Student: The target is diadenosine hexaphosphate hydrolase from Deinococcus: MNAVLGAGGLVFSDQNQVLIVQYQDGSWTYPKGHIEEHEEMEVTACREVLEEAGVEATIERKLGVSQYVNHKGIPREIHWFVMRAASTEVQLEDTFRAGGFYEPGEALGLLNFEEDRQLLREAIGLQEA

The starting antibody Fv is: VH: EVQLVESGGGLVQPGGSLRLSCAASGYTFSSGAMNWVRQAPGKGLEWVGWIRIRSGSPTYAADFKRRFTFSLDTSKSTAYLQMNSLRAEDTAVYYCAKLIVRRKRRKYIKTVWGQGTLVTVSS VL: DIQLTQSPSSLSASVGDRVTITCSASQDISFHVNWYQQKPGKAPKVLIYFASLLPSGVPSRFSGSGSGTDFTLTISSLQPEDFATYYCQQTASAPRTFGQGTKVEIK

In silico complex, binder last:
């Protein structure tokens, strides 16, 4: 079974706060979704950030790829981008119970998945020498 | 149903002032950016700026920064455009517009525009 | 400020024609372009986001393409209700400038 492709973003404000969203079950993550037919993954990332959080963001760079199997047994491959937003005005999709821009240190404490924490560390340059 | 209604346009002399209103309904007026766009008669669209509703932080196009001021009254779900030192070239229809994002089964990104209000600057 | 130049400024076409309008940006704006349709006396309506995305309710005869500095709006088979003025707008940075418009008229 081929992996279902998705894209999402780590969106930073001009004050270098990062956008995270909370599922109804309480877990925190970044906005992401399926790459739709005939859609470039960069467009998907911007579109999903806009649809899920109401934030208009631009891509600064490619960050990396996550691979996992979802709760339905479907392999997923998510392409992640570092993004910038001039407005931190959030309008959350109803699948999320909370969300907004947080200081990176606070976001590291809120994020529930190690993969998501590692994405943030890479995005802000917390690297081992 | 989301609606934006501009009001406050009219005839004003050069050097005068006028305040436009943009009243929002059918949407919780708590976040997002309210855009102001104008269109001189027979001409194209020109972005004036926006105000971020939660923070109250405005951004203006350079030509308007010194003479135009955005503000909000969230208790009335209303954005304002204060125009000062008006010139003949400010004659235009003024629109407010806001991008609304709603979750539905299909893509529900919608930019809602008001009907516009005409400002005429003439002696 | 990012300048957007539309071509042509106006065109005449018949119902059923394929119409192509271009928008050129003065600097790289990736895919951060919206397209709008405006009929006389009415507010603009959005047709395209992100250079190529068609919102719900917009007829499939409209399509957009391009990235970087050159963008295209295409109407595959012009309908009577499509005679209007079309604008591109860049959304990559403030000020969120518009192109000068392209008027599509009946031949």
């Amino acid at each position: 079974m081929n992996a279902v492709l998705g894209a999402g973003g780590l969106v930073f404000s001009d004050q270098n706060q990062v956008l995270i969203v909370q599922y109804q079950d309480g877990s925190w993550t970044y906005p992401k979704g399926h790459i739709e037919e005939h859609e470039e993954m960069e467009v998907t990332a911007c579109r999903e950030v806009l649809e899920e959080a109401g934030v208009e963001a631009t891509i600064e760079r490619k960050l990396g790829v996550s691979q996992y199997v979802n709760h339905k047994g479907i392999p997923r491959e998510i392409h992640w981008f570092v993004m910038r937003a001039a407005s931190t005005e959030v309008q959350l999709e109803d699948t999320f119970r909370a969300g907004g821009f947080y200081e990176p240190g606070e976001a590291l404490g809120l994020l529930n998945f190690e993969e998501d924490r590692q994405l943030l560390r890479e995005a802000i340059g917390l690297q081992e020498a | 149903e989301v609606q934006l209604v501009e009001s406050g346009g009219g005839l004003v002399q050069p050097g005068g002032s006028l305040r436009l209103s943009c009243a929002a309904s059918g949407y919780t007026f708590s976040s997002g950016a309210m855009n102001w766009v104008r269109q001189a008669p027979g001409k194209g669209l020109e972005w004036v700026g926006w105000i971020r509703i939660r923070s109250g932080s405005p951004t203006y196009a350079a030509d308007f920064k010194r003479r135009f001021t955005f503000s909000l009254d969230t208790s009335k779900s209303t954005a304002y455009l204060q125009m000062n030192s008006l010139r003949a070239e400010d004659t235009a229809v003024y629109y407010c517009a806001k991008l609304i994002v709603r979750r539905k089964r299909r893509k529900y990104i919608k930019t809602v525009w008001g009907q516009g209000t005409l400002v005429t600057v003439s002696s | 400020d990012i300048q957007l130049t539309q071509s042509p400024s106006s065109l005449s076409a018949s119902v059923g024609d394929r119409v192509t309008i271009t928008c050129s940006a003065s600097q790289d704006i990736s895919f951060h372009v919206n397209w709008y349709q405006q009929k006389p006396g009415k507010a603009p309506k959005v047709l395209i986001y992100f250079a190529s995305l068609l919102p719900s309710g917009v007829p499939s005869r409209f399509s957009g393409s391009g990235s970087g500095t050159d963008f295209t709006l295409t109407i595959s088979s012009l309908q009577p209700e499509d005679f209007a003025t079309y604008y591109c707008q860049q959304t990559a940075s403030a000020p969120r400038t518009f192109g000068q418009g392209t008027k599509v008229e009946i031949k």

Tutor: Every structure and binding effect we discuss is a computer prediction, not a measurement.

Student: I number each chain sequentially and mark binder residues VH or VL. The backbone of VH Arg54 hydrogen-bonds to target Glu89, and VL Arg96 forms a salt bridge with target Glu56. Are asparagine and lysine in their respective places likely to reinforce the interaction?

Tutor: No, it is likely undermined severely, so the starting design remains the current lead. Both interactions survive, and VH Asn54 also rests against Glu89, so the contacts don't explain the drop.

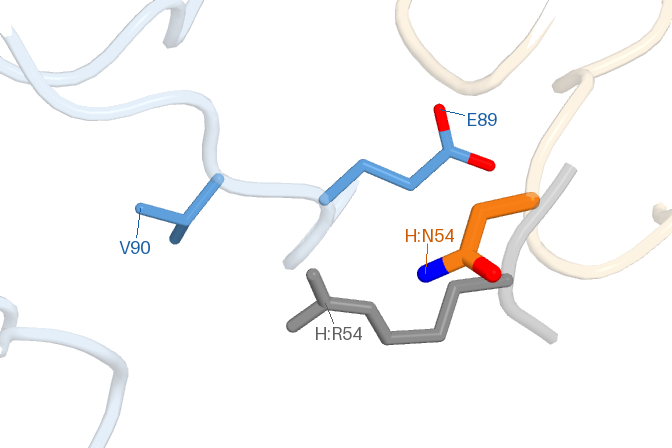
Asparagine in place of VH Arg54 near target Glu89 and Val90, with the old side chain gray, the new one orange and the target blue. Throughout, dashed lines are the polar contacts of just the one model drawn; a bond that most other predictions lack is treated as absent in the text.

Student: VH Leu99 touches target Leu50, and VL Phe31 lies against Glu42, Val43 and Cys46 in the target's helix. Can I order valine in place of the leucine and tyrosine in place of the phenylalanine without losing binding?

Tutor: No, binding likely drops sharply. The mutant has no reliable docked position. Valine may be too short, or tyrosine's hydroxyl may fit poorly against the helix.

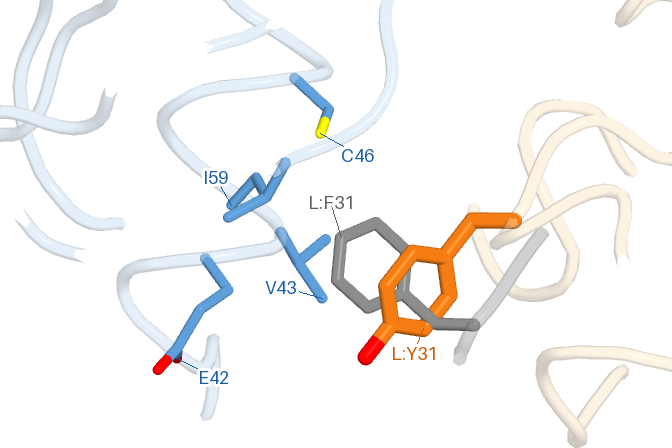
Tyrosine in place of VL Phe31, near target Glu42, Val43, Cys46 and Ile59.

Student: Rate asparagine in place of both VH Tyr27 and VH Leu99, with glutamate in place of VH Lys107. The tyrosine has no stable contact, the leucine meets target Leu50, and the lysine grazes target Glu51.

Tutor: Very harmful, most likely. The binder's placement becomes uncertain. Asparagine may spoil a hydrophobic contact with Leu50, and glutamate may repel Glu51.

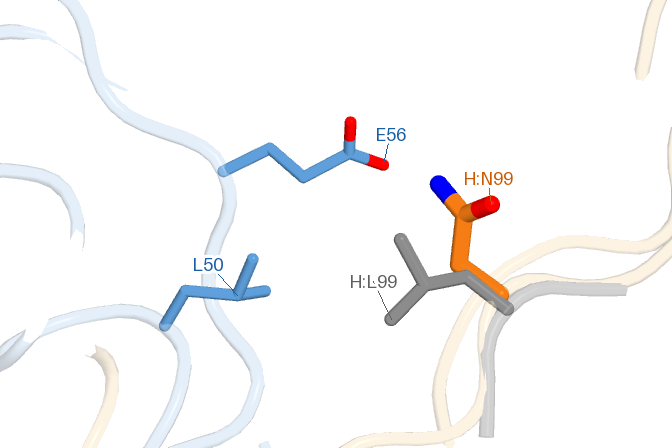
Asparagine in place of VH Leu99, overlaid on the earlier pose near target Leu50 and Glu56.

Student: VL Ser30 has no lasting target contact. Tag glutamine in its place as better, worse or tie.

Tutor: Better, by prediction, and it becomes the current lead. VL Gln30 rests on target Ile59 and hydrogen-bonds to its backbone, so the longer side chain probably spans a gap that serine cannot. VH Arg52 also gains a hydrogen bond to target Ser87, and VL Phe50 reaches target Val43.

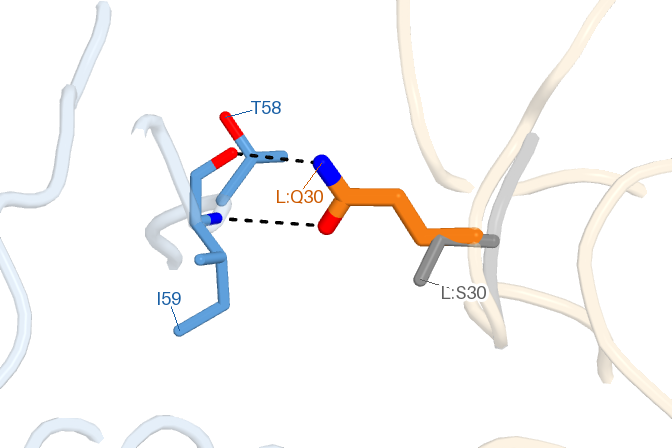
Glutamine in place of VL Ser30, near target Thr58 and Ile59.

Student: In this lead, VH Ser31 hydrogen-bonds to target Gln91, VH Gly32 grazes target Glu89, and VL Leu53 touches target Val43. Label alanine, arginine and isoleucine in their respective places as gain, loss or neutral.

Tutor: Neutral in the prediction, so the lead stays. VH Ala31 only touches Gln91, VH Arg32 takes over the hydrogen bond, and VL Ile53 still meets Val43. VH Lys107 also nears the like-charged target Arg47. Small gains and costs may cancel.

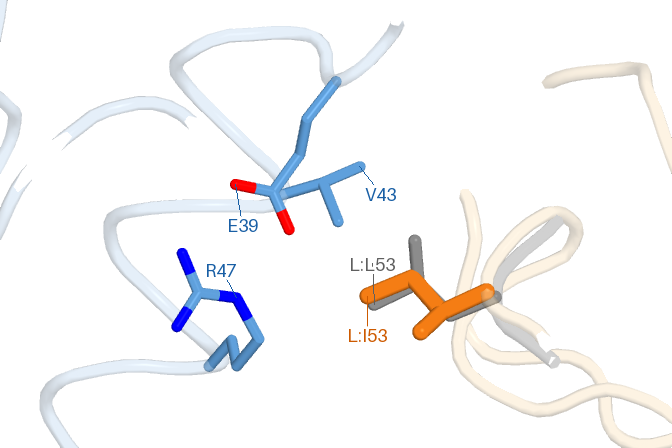
Isoleucine in place of VL Leu53, near target Glu39, Val43 and Arg47.

Student: VH Val101 contacts target Leu50 and Glu51, while VL Phe31 covers target Glu42, Val43 and Cys46. Would isoleucine in place of VH Val101 and valine in place of VL Phe31 reinforce binding?

Tutor: No, it is likely undermined. The isoleucine keeps only Leu50, the valine keeps only Val43, and VL Leu53 loses Val43. Although VL His32 picks up Cys46, that probably cannot replace a broad aromatic ring.

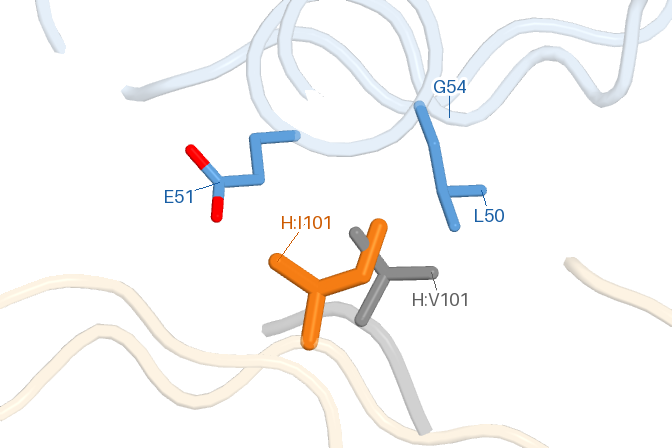
Isoleucine in place of VH Val101, near target Leu50, Glu51 and Gly54.

Student: VH Arg52 hydrogen-bonds to target Ser87, and VL His32 touches target Thr58. Can I safely order histidine in place of the former and leucine in place of the latter?

Tutor: No, binding likely drops. Both contacts persist and VH His52 adds target Glu89, while VL Phe50 loses target Val43. These small shifts offer no clear explanation.

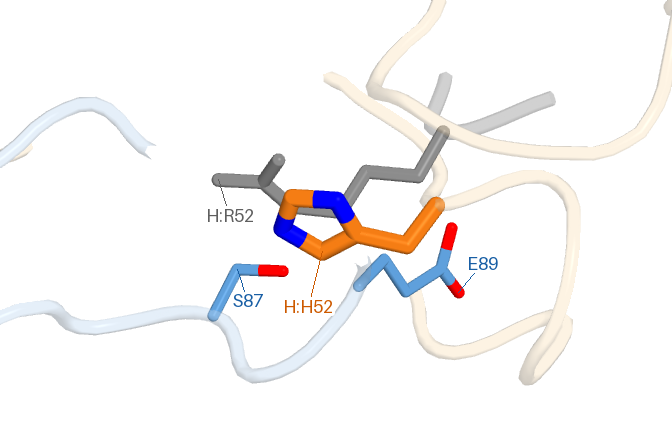
Histidine in place of VH Arg52, near target Ser87 and Glu89.

Student: Rate aspartate in place of VH Gly32, isoleucine in place of VH Leu99 and phenylalanine in place of VL Leu53. On the target, the glycine grazes Glu89, VH Leu99 meets Leu50 and Glu56, and VL Leu53 meets Val43.

Tutor: Very harmful, most likely, and no dependable complex emerges. Aspartate may repel Glu89, or either leucine's shape may matter. This mutant cannot separate those causes.

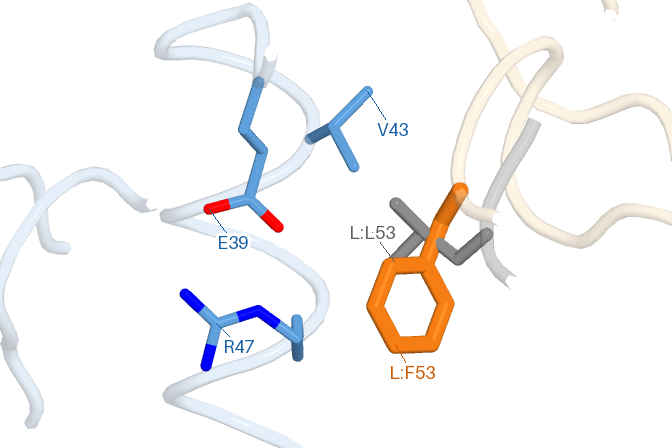
Phenylalanine in place of VL Leu53, near target Glu39, Val43 and Arg47.

Student: VH Ser31 hydrogen-bonds to target Gln91, while VH Arg105 has no stable partner. Is alanine in place of the serine, with proline in place of the arginine, better, worse or a tie?

Tutor: Better, as modelled, and both mutations join the current lead. VH Ala31 only brushes the target, VH Pro105 makes no lasting contact, and VH Arg52 loses its bond to target Ser87. However, VH Lys104 gains a salt bridge with target Asp94. Proline may stiffen CDR-H3 in a useful shape, though its effect isn't isolated.

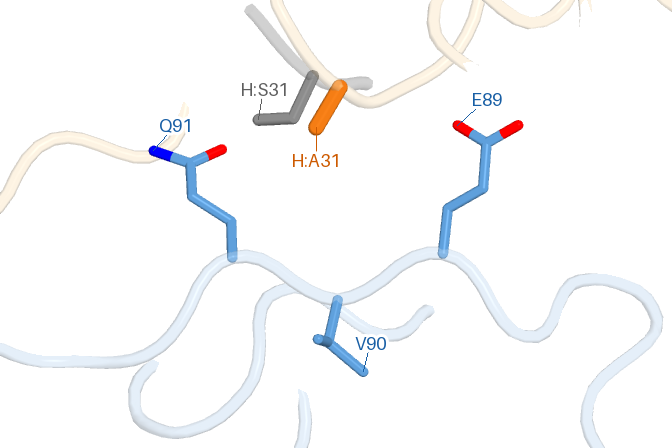
Alanine in place of VH Ser31, near target Glu89, Val90 and Gln91.

Student: Label aspartate in place of VH Tyr27, glycine in place of VH Arg52 and tryptophan in place of VL Phe50. The tyrosine has no regular partner, the arginine touches target Ser87, and the phenylalanine covers target Cys46, Arg47 and Leu50.

Tutor: A large predicted loss. VL Trp50 keeps those helix contacts, but VH Gly52 merely grazes target Glu89, leaving Ser87 to VH Trp50. VH Arg54, VH Ile109 and VL Leu53 all lose packing, suggesting that the binder sits less snugly.

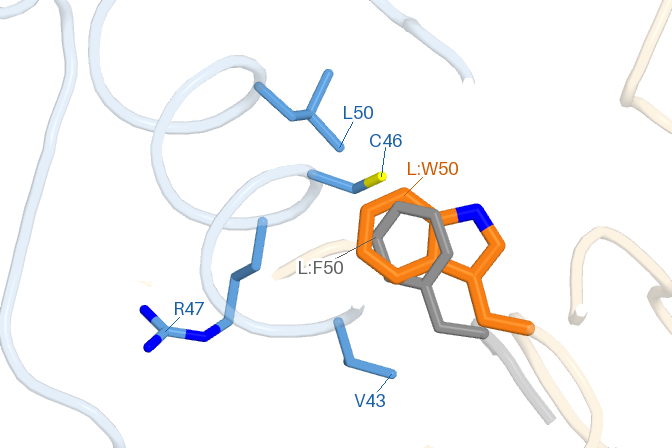
Tryptophan in place of VL Phe50, near target Val43, Cys46, Arg47 and Leu50.

Student: VH Ala31 brushes target Glu89, Val90 and Gln91, while VL Phe31 and VL Phe50 cover the helix around target Cys46. Would leucine, lysine and glutamine in their respective places reinforce the interaction?

Tutor: No, it is likely undermined badly. There is no trustworthy arrangement to inspect, but trading both rings for polar side chains plausibly removes much of the hydrophobic contact.

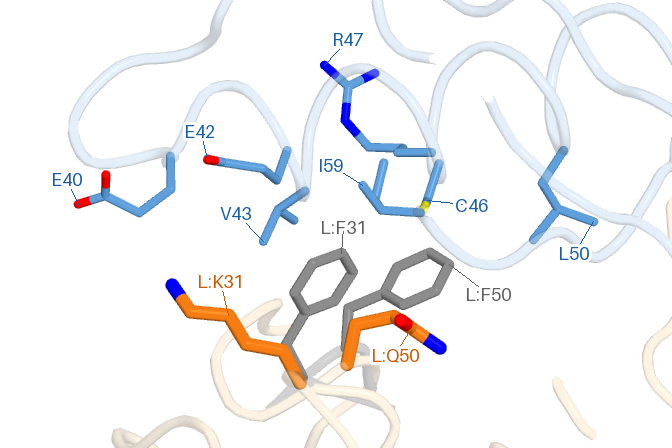
Glutamine in place of VL Phe50 and lysine in place of VL Phe31, overlaid on the earlier pose near target Glu42, Val43, Cys46, Arg47 and Leu50.

Student: Can I order histidine in place of VH Ala31, glutamine in place of VH Lys104 and lysine in place of VH Ile109 without worry? On the target, the alanine brushes the Gln91 loop, the lysine pairs with Asp94, and the isoleucine touches Leu50 and Glu51.

Tutor: No, binding likely drops. VH His31 meets Gln91, VH Lys109 keeps only Leu50, and the Asp94 bridge disappears. VH Arg54 and VH Ser55 also lose hydrogen bonds to target Glu89. Those losses seem to outweigh new bonds to target Ser87 and Glu36.

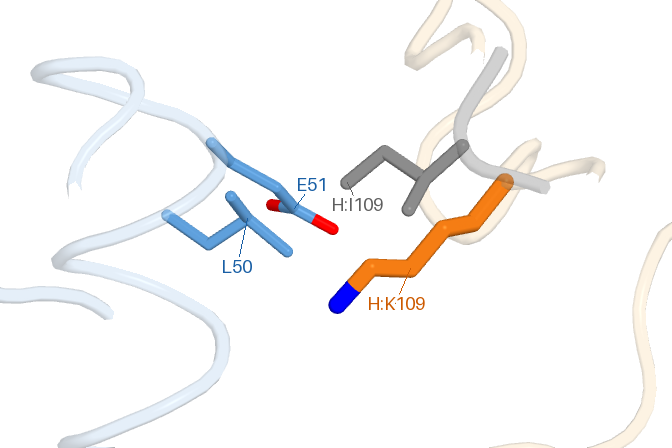
Lysine in place of VH Ile109, near target Leu50 and Glu51.

Student: VH Arg54 hydrogen-bonds to target Glu89 and Val90, and VH Lys107 now forms salt bridges with target Glu51 and Glu93. Rate histidine in place of the arginine with serine in place of the lysine.

Tutor: Harmful, most likely. VH His54 touches Glu89 without those hydrogen bonds, and VH Ser107 hardly reaches Glu51. Long, positive side chains probably suit this acidic surface better.

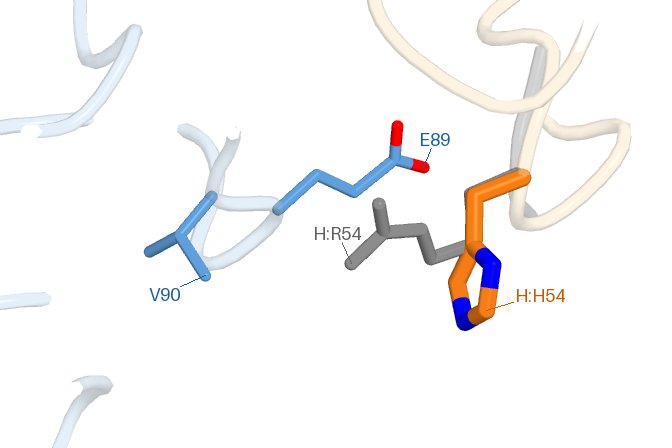
Histidine in place of VH Arg54, near target Glu89 and Val90.

Student: Tag phenylalanine in place of VH Leu99 with tryptophan in place of VL Phe31. The leucine contacts target Leu50 and Glu56, and the existing ring contacts target Glu42, Val43 and Cys46.

Tutor: Far worse, by prediction. VH Phe99 keeps Leu50, loses Glu56 and bonds through its backbone to target Gln91, while VL Trp31 adds target Ile59. Other contacts appear too, but VH Arg54 and VH Ser55 lose contacts with target Glu89. Extra bulk may shift the binder, though the contacts hardly explain so large a drop.

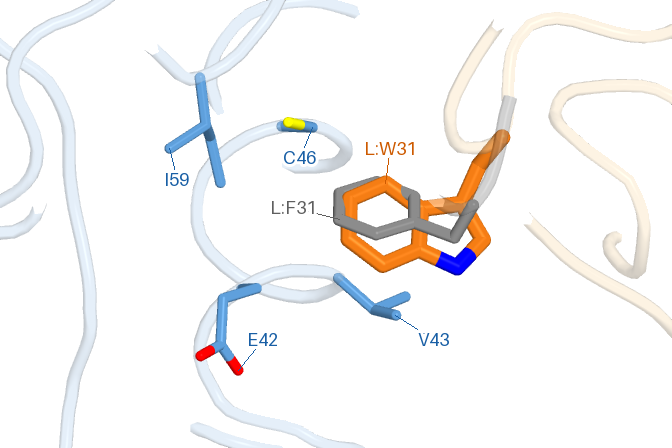
Tryptophan in place of VL Phe31, near target Glu42, Val43, Cys46 and Ile59.

Student: VH Ser55 hydrogen-bonds to target Glu89. VH Arg103 touches target Glu93 and bonds to the backbones of target Glu51 and Gln91. Label histidine in place of the serine with tyrosine in place of the arginine.

Tutor: A predicted loss. VH Tyr103 keeps those contacts and adds packing against target Glu51 and Leu92. VH His55 retains only its backbone bond to Glu89, and VH Arg54 loses packing there, so a looser hold on Glu89 may be responsible.

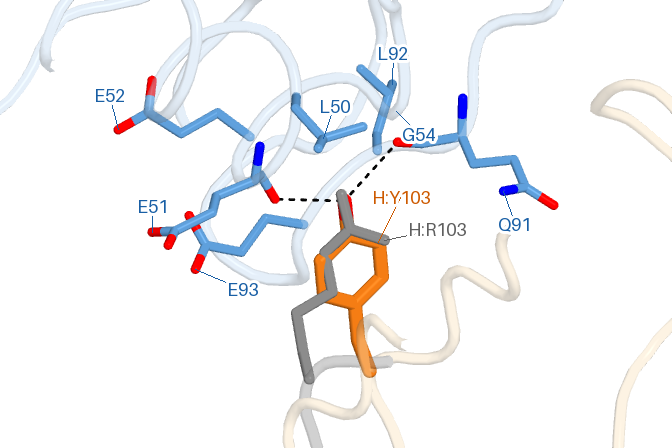
Tyrosine in place of VH Arg103, near target Glu51, Gln91, Leu92 and Glu93.

Student: VH Gly32 grazes target Glu89, VH Val101 touches target Leu50 and bonds through its backbone to target Gln91, and VL Ala92 skims target Thr58. Would arginine, isoleucine and phenylalanine in their respective places reinforce binding?

Tutor: Yes, it is likely reinforced, and this becomes the current lead. VH Arg32 forms a salt bridge with target Glu56 and hydrogen bonds with target Gly54 and Glu89. VL Phe92 settles against Thr58, and VH Ile101 keeps only Leu50. Filling gaps probably outweighs the bonds to Glu89 lost by VH Arg54 and VH Ser55. No mutation earns sole credit, especially as the arginine and isoleucine each appear in an earlier mutant that doesn't improve.

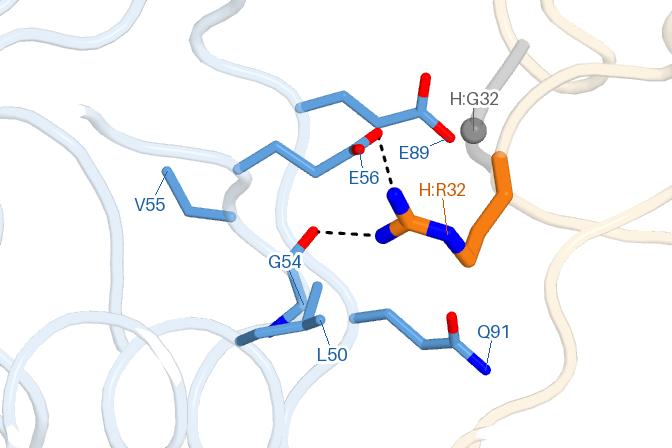
Arginine in place of VH Gly32, near target Gly54, Glu56, Glu89 and Gln91.

Student: VH Ser30 only skims target Glu89. Can I order glycine in its place without losing binding?

Tutor: Yes, binding is expected to hold steady, though the lead keeps serine. Glycine makes no stable contact, and there is probably little to lose here.

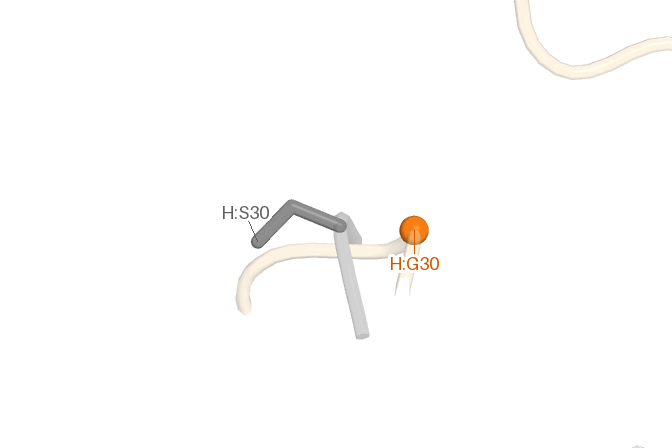
Glycine in place of VH Ser30, with no target residue close enough to draw.

Student: Which design is best overall?

Tutor: The current lead, predicted to bind far better than the start: VH: EVQLVESGGGLVQPGGSLRLSCAASGYTFSARAMNWVRQAPGKGLEWVGWIRIRSGSPTYAADFKRRFTFSLDTSKSTAYLQMNSLRAEDTAVYYCAKLIIRRKPRKYIKTVWGQGTLVTVSS VL: DIQLTQSPSSLSASVGDRVTITCSASQDIQFHVNWYQQKPGKAPKVLIYFASLLPSGVPSRFSGSGSGTDFTLTISSLQPEDFATYYCQQTFSAPRTFGQGTKVEIK

Its new residues are VH Ala31, Arg32, Ile101 and Pro105, and VL Gln30 and Phe92.

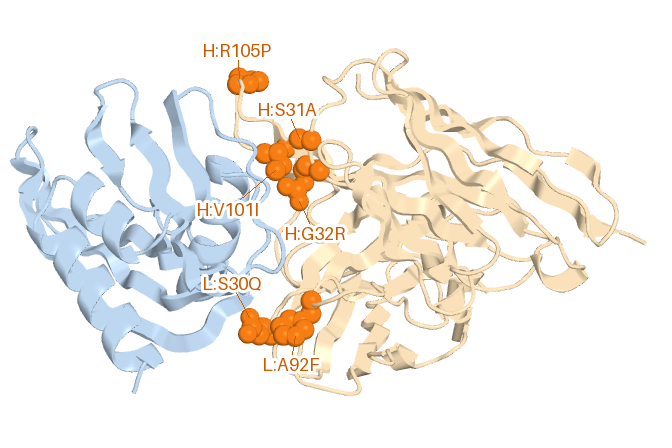
The final complex, with the target pale blue, the binder pale orange and side chains that differ from the start as orange spheres.

Student: What does this target want from a binder?

Tutor: The predictions favor a closely fitted hydrophobic center. VL Phe31, VL Phe50 and VL Leu53 cover the target helix around Val43, Cys46 and Arg47, while aliphatic VH Leu99 and VH Ile101 meet target Leu50.

Around it, they favor long, positive side chains: VH Arg32 and VL Arg96 at target Glu56, VH Arg54 at target Glu89, and VH Lys107 at target Glu51. Along the target's strand, reach seems useful, with VL Gln30 bonding to the backbone of Ile59 and VL Phe92 covering Thr58.

They argue against shortening those positive side chains or replacing VH Leu99, VH Arg52, VL Phe31 or VL Phe50. Every mutant that does so fares worse, even with similar chemistry, although each carries other mutations that may share the blame.